User: The target is the gamma subunit of NAD-dependent formate dehydrogenase from Alphaproteobacteria: MAKKASQNNGTSTAPTPVMDPAEVAALAVCARHGNKPDELLEIFHELQHQLGYVPDATLPVIAKALNRSRAEVYGVLTFYHEFKRHPVGRHVVKICRAEACQSMGTEKLCQHAEQSLGTKLGGTTADGSVTIEQVFCLGNCALSPAIMVGEKLYGMVDSKRFDEIIGALDKEAAE

The starting design is an 80-residue minibinder: SPYEELMRRLRRVKNEISRMKNFKSEKEIEELVEEVRRRGFKVEVYELMGYLVIPIEKKVSATYRIEEDGPRLQFLILEQ

How does it sit on the target?

Reply: Every structure and binding outcome here is a computed prediction, with nothing measured experimentally. The binder lays four strands across the target's helices. Its Tyr51, Val53, Thr63 and Phe75 cover a nonpolar patch around target Val24, Leu27 and Ala28, with Tyr51 also hydrogen bonding to the backbone of target Met19. On one side, binder Leu48 and Met49 reach target Lys64. On the other, binder Pro55, Ser61 and Glu79 surround target Arg32. Glu79 forms a salt bridge there but also lies near the target's negatively charged Glu46.

User: Binder Ile77, on the fourth strand, only grazes target Arg32 and Gln50. What does isoleucine 77 to leucine do to affinity?

Reply: It reduces predicted affinity, so the start remains the working design. The mutant cannot be placed reliably on the target, leaving no contacts to explain the loss.

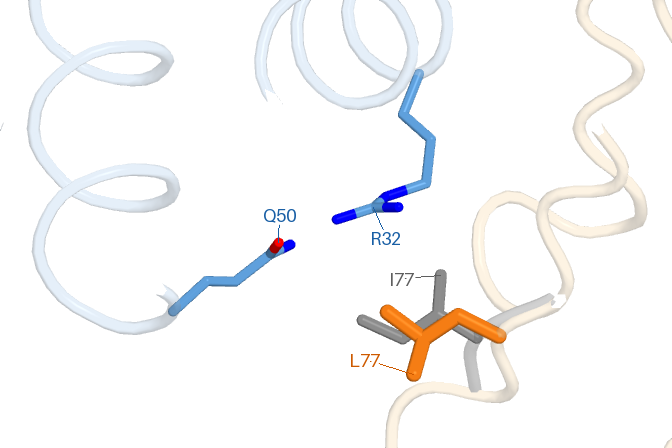
Isoleucine 77 to leucine, with the old side chain gray, the new one orange, and target Arg32 and Gln50 blue. These views use one predicted model apiece and draw its polar contacts as dashes; the text counts only contacts that most of the models share.

User: Pro55, on the binder's second strand, rests against target Ala31 and Arg32. Is proline 55 to valine an upgrade or a downgrade?

Reply: A predicted upgrade, and it joins the working design. Val55 touches the same two residues, while binder Val53 loses contact with target Ala28. The gain may come from the backbone, since valine suits a strand much better than proline does.

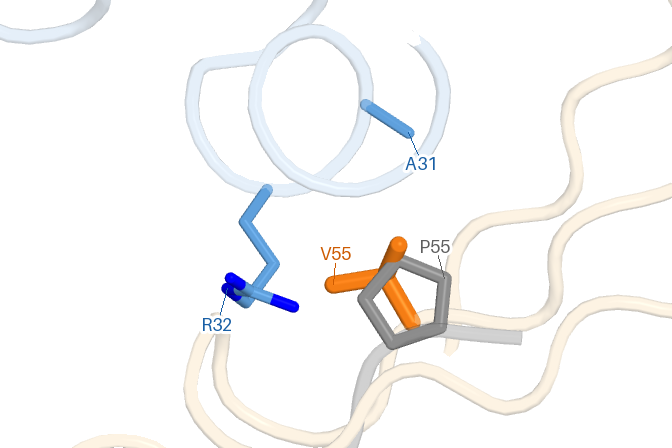
Proline 55 to valine, beside target Ala31 and Arg32.

User: Ser61, on the binder's third strand, lies against target Arg32 and hydrogen bonds to it. With serine 61 to tyrosine, is binding tightened or loosened?

Reply: Greatly loosened, by the look of the prediction, so serine stays. No dependable pose emerges. A large ring probably cannot fit where the small hydroxyl meets the arginine.

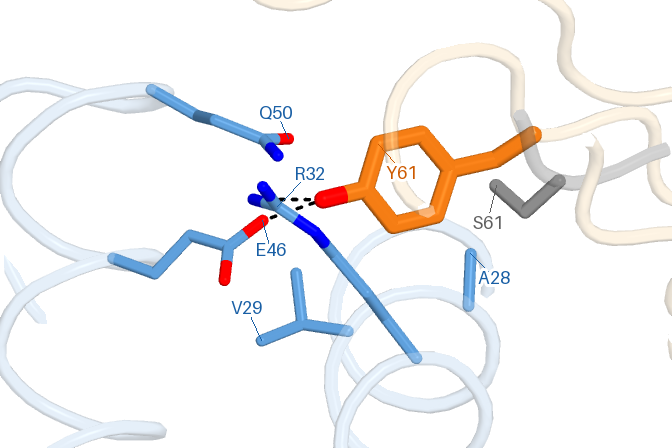
Serine 61 to tyrosine, among target Ala28, Val29, Arg32, Glu46 and Gln50.

User: Binder Phe75, on the fourth strand, covers target Val24 and Ala25. How does phenylalanine 75 to leucine affect recognition?

Reply: Predicted recognition improves greatly, and the working design takes Leu75. It keeps both partners, so the contacts alone don't explain the gain. A smaller nonpolar side chain may sit more comfortably against this helix.

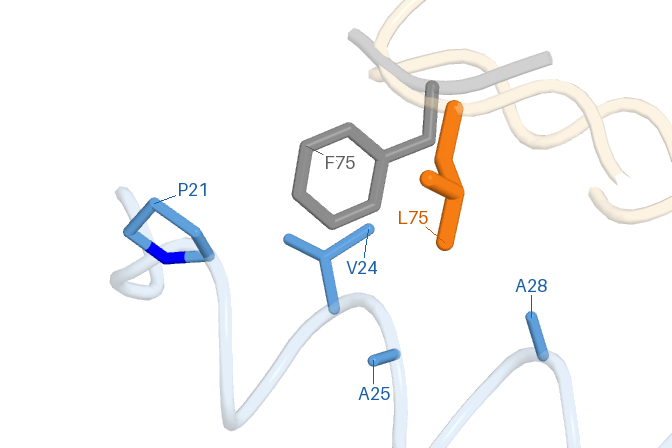
Phenylalanine 75 to leucine, near target Pro21, Val24, Ala25 and Ala28.

User: Binder Ile77 now leans on target Arg32. What does isoleucine 77 to glutamate do to affinity?

Reply: It sharply reduces computed affinity, and the mutant is set aside. Glu77 finds no steady partner and the binder shifts, with its Ser61 no longer nestling against target Arg32 and its Thr63 and Leu75 leaving target Val24. Possibly the new acid crowds too much negative charge near binder Glu79 and target Glu46.

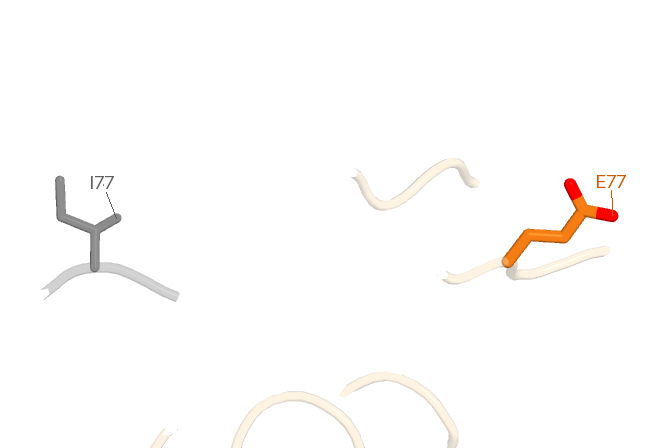
Isoleucine 77 to glutamate, with the old binder overlaid on the new pose.

User: Binder Glu47, on the first strand, touches target Lys4, while Ile77 rests on target Arg32 and Glu79 now just brushes it. Is combining glutamate 47 to aspartate, isoleucine 77 to glutamate and glutamate 79 to valine an upgrade or a downgrade?

Reply: An upgrade in modelled binding, and all three enter the working design. Asp47 has no stable target contact. Glu77 forms a salt bridge with target Arg32 and a hydrogen bond to target Gln50, and Val79 lies against that arginine. Since Glu77 alone does badly, its context matters. Removing the acid at 79 plausibly lets it work, though no single mutation can be credited.

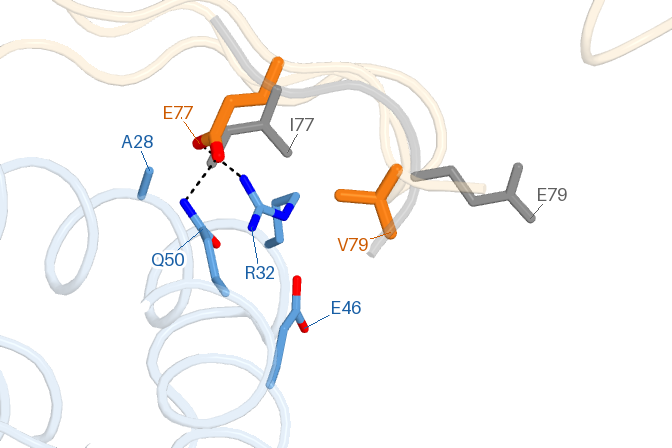
Isoleucine 77 to glutamate and glutamate 79 to valine, with target Ala28, Arg32, Glu46 and Gln50.

User: Binder Glu44, on the first strand, skims target Ala31, Val55 meets target Ala31 and Arg32, and Glu77 holds those two polar links. With glutamate 44 to alanine, valine 55 to threonine and glutamate 77 to aspartate, is binding tightened or loosened?

Reply: Seemingly neither in the prediction, so the working design stands. Ala44 has no steady partner, Thr55 keeps valine's contacts, and Asp77 retains only the salt bridge. The pose shifts, and binder Lys58 nears the similarly charged target Lys36. Preserving shape at 55 and charge at 77 may be enough.

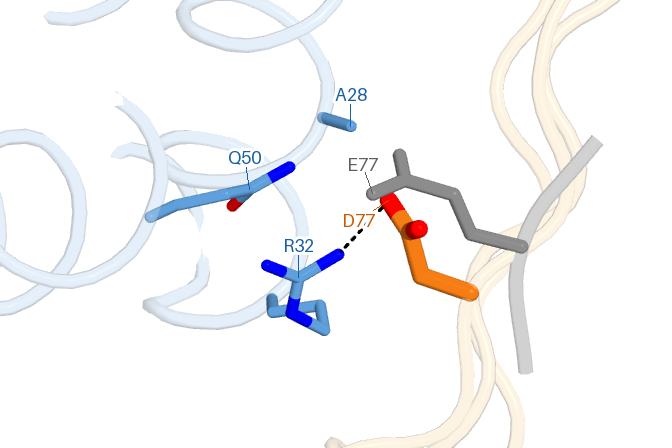
Glutamate 77 to aspartate in the combined mutant, near target Ala28, Arg32 and Gln50.

User: Binder Tyr46, on the first strand, covers target Ala31, Gly34 and Asn35. In the following loop, Met49 contacts target Val61 and Lys64, and Gly50 grazes target Thr16. How do tyrosine 46 to isoleucine, methionine 49 to isoleucine and glycine 50 to asparagine together affect recognition?

Reply: Predicted recognition suffers badly, and none is kept. The mutant has no trustworthy pose. A branched residue and the loss of glycine might strain the loop, but the three effects cannot be separated.

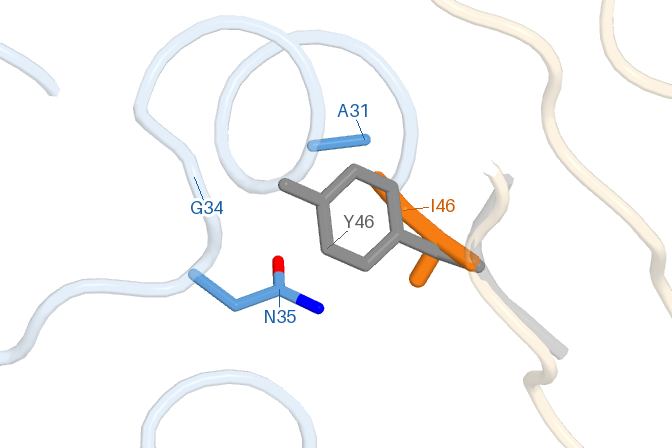
Tyrosine 46 to isoleucine, overlaid on the earlier design's pose, with target Ala31, Gly34 and Asn35.

User: Binder Glu77 links target Arg32 and Gln50. What does glutamate 77 to aspartate alone do to affinity?

Reply: It leaves expected affinity about the same, and glutamate stays. The shorter acid keeps the salt bridge to Arg32 but loses the hydrogen bond to Gln50, suggesting that bond contributes little.

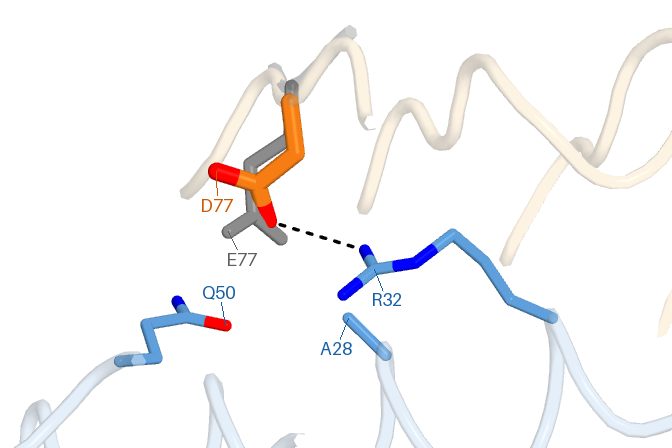
Glutamate 77 to aspartate, beside target Ala28, Arg32 and Gln50.

User: With the ring of binder Tyr46 spanning target Ala31, Gly34 and Asn35, is tyrosine 46 to serine an upgrade or a downgrade?

Reply: Neither; it is a predicted sideways move and isn't adopted. Ser46 hydrogen bonds to target Asn35, perhaps offsetting the lost ring contacts. Binder Lys58 again approaches target Lys36.

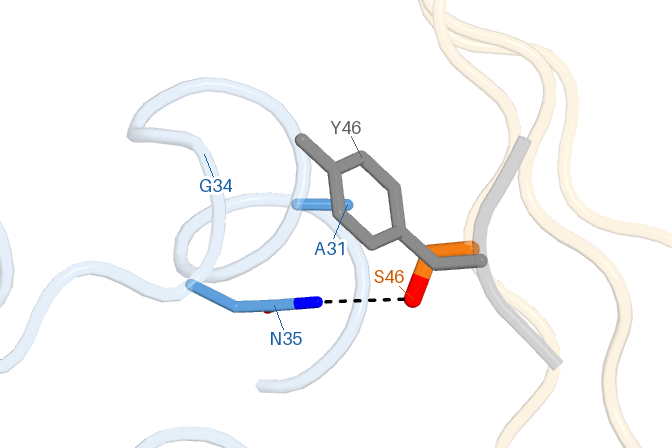
Tyrosine 46 to serine, with target Ala31, Gly34 and Asn35.

User: If tyrosine 46 to threonine replaces that same ring, is binding tightened or loosened?

Reply: Apparently neither, as modelled, so Tyr46 remains. Threonine also hydrogen bonds to target Asn35, supporting the idea that a small hydroxyl side chain can stand in here.

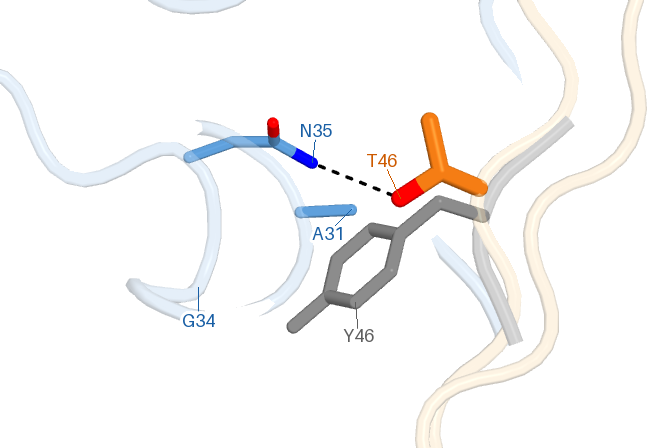
Tyrosine 46 to threonine, with target Ala31, Gly34 and Asn35.

User: Binder Glu44 brushes target Ala31, Leu48 on the same strand meets target Lys64 and Ala65, and Val79 rests on target Arg32. How do glutamate 44 to asparagine, leucine 48 to phenylalanine and valine 79 to glutamate affect recognition?

Reply: Computed recognition suffers, and the working design is unchanged. Asn44 makes no lasting contact. Phe48 adds target Leu27 and Val61, but binder Met49 loses Val61. Like charges meet as Glu79 nears target Glu46 and binder Lys58 nears target Lys36. Having acids at both 77 and 79 again is a plausible cause, though this mutant doesn't isolate it.

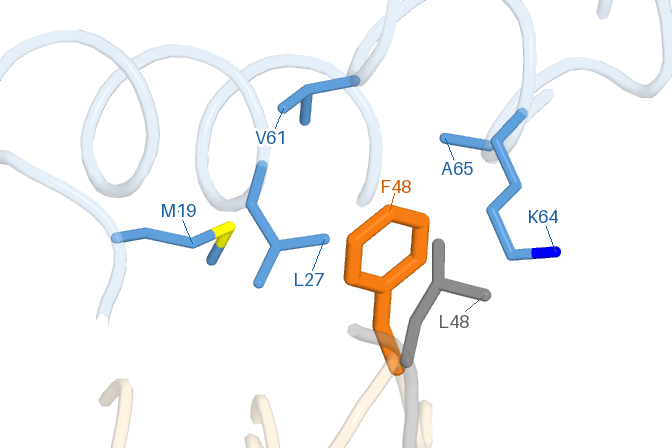
Leucine 48 to phenylalanine, among target Met19, Leu27, Val61, Lys64 and Ala65.

User: Binder Val79 sits against target Arg32. What does valine 79 to lysine do to affinity?

Reply: Predicted affinity hardly moves, so valine stays. Lys79 lies along target Glu46 and forms a salt bridge with it, which may simply balance losing the arginine contact.

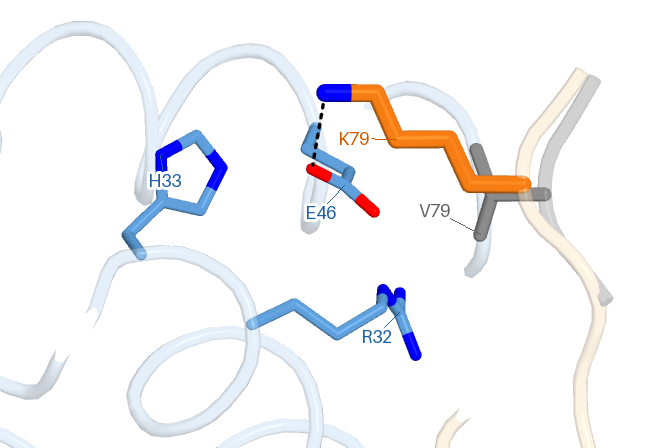
Valine 79 to lysine, near target Arg32, His33 and Glu46.

User: The binder's loop residue Met49 touches target Val61 and Lys64. Is methionine 49 to tryptophan an upgrade or a downgrade?

Reply: A sideways move in the prediction, and methionine is retained. Trp49 adds target Met19 and Pro60, but the pose shifts, binder Leu75 loses target Ala25, and binder Lys58 nears target Lys36. Costs elsewhere seem to cancel the wider coverage.

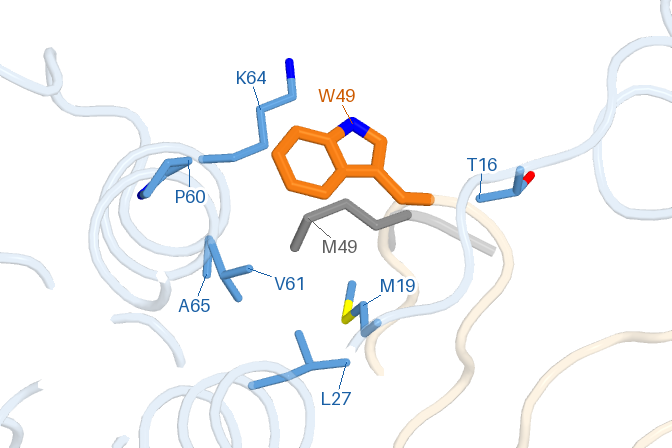
Methionine 49 to tryptophan, with target residues including Met19, Pro60, Val61 and Lys64.

User: Binder Arg65, on the third strand, lies against target Val18. With arginine 65 to methionine, is binding tightened or loosened?

Reply: Neither is expected, and arginine stays. Met65 keeps that contact, while binder Lys58 approaches target Lys36. The valine probably needs only a nonpolar stretch of side chain, which both residues supply.

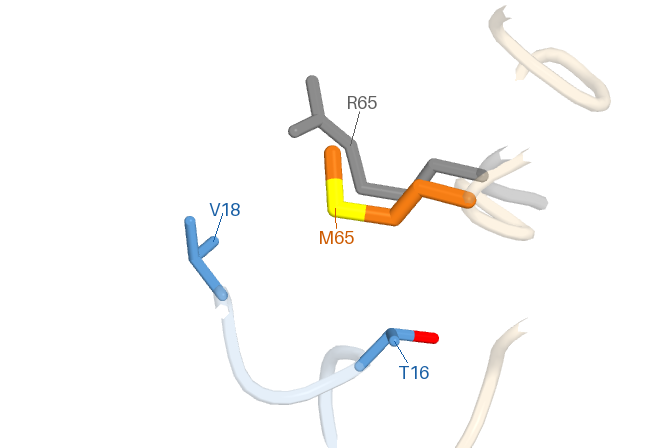
Arginine 65 to methionine, beside target Thr16 and Val18.

User: Binder Val55 nestles against target Ala31 and Arg32. How does valine 55 to leucine affect recognition?

Reply: Modelled recognition suffers, so Val55 remains. Leu55 keeps Arg32 but loses Ala31, and binder Ser61 stops resting against the arginine, although binder Met49 gains target Met19. The longer side chain likely fits this snug spot poorly, whereas valine and threonine both reach the alanine.

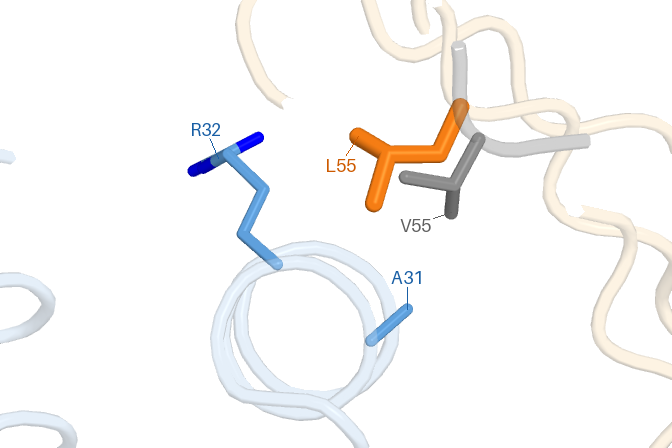
Valine 55 to leucine, beside target Ala31 and Arg32.

User: Binder Glu77 pairs with target Arg32 and hydrogen bonds to target Gln50. What does glutamate 77 to tyrosine do to affinity?

Reply: It leaves computed affinity roughly where it is, and Glu77 stays. Tyr77 lies against both residues, so contact with a broad ring can apparently replace the polar bonds.

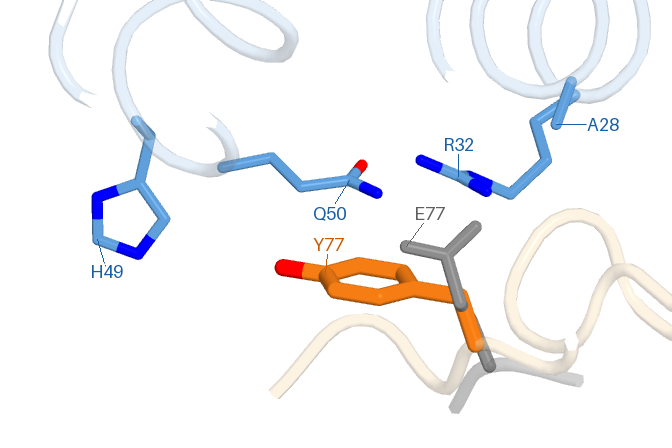
Glutamate 77 to tyrosine, among target Ala28, Arg32, His49 and Gln50.

User: Binder Leu48 contacts target Lys64 and Ala65. Is leucine 48 to glutamine an upgrade or a downgrade?

Reply: Neither, as predicted, so leucine is kept. Gln48 instead hydrogen bonds to target Asn35, binder Met49 picks up target Ala65, and binder Lys58 nears target Lys36. The new contacts may compensate for those lost.

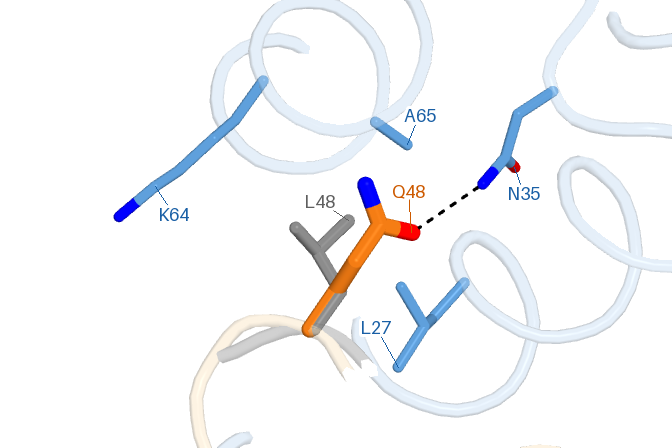
Leucine 48 to glutamine, near target Leu27, Asn35, Lys64 and Ala65.

User: Which design ranks best overall?

Reply: The one carrying glutamate 47 to aspartate, proline 55 to valine, phenylalanine 75 to leucine, isoleucine 77 to glutamate and glutamate 79 to valine. Its predicted binding is far better than the start's, and its interface is modelled with confidence.

Its sequence is: SPYEELMRRLRRVKNEISRMKNFKSEKEIEELVEEVRRRGFKVEVYDLMGYLVIVIEKKVSATYRIEEDGPRLQLLELVQ

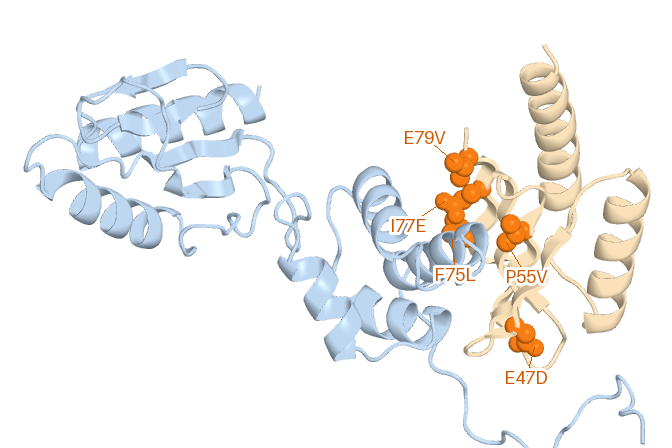
The final complex, with the target pale blue, the binder pale orange, and side chains that differ from the start as orange spheres.

User: What does this target want from a binder?

Reply: The predictions favor a largely nonpolar sheet face over target Val24, Ala25, Leu27 and Ala31. On the binder, leucine does much better than phenylalanine at 75, and compact, branched valine beats proline and leucine at 55. Binder Tyr51, Val53 and Thr63 complete this face, though no mutant tests them.

Around target Arg32, the predictions favor a small hydrogen bonding serine at binder position 61, an acid or tyrosine at 77, and valine or lysine at 79. The binder's rim is more forgiving, accepting serine or threonine at 46, glutamine at 48, tryptophan at 49 or methionine at 65 without clear gain.

They argue against a bulky ring at 61, against introducing Ile46, Ile49 and Asn50 together, and against acids at both 77 and 79, close to the target's Glu46.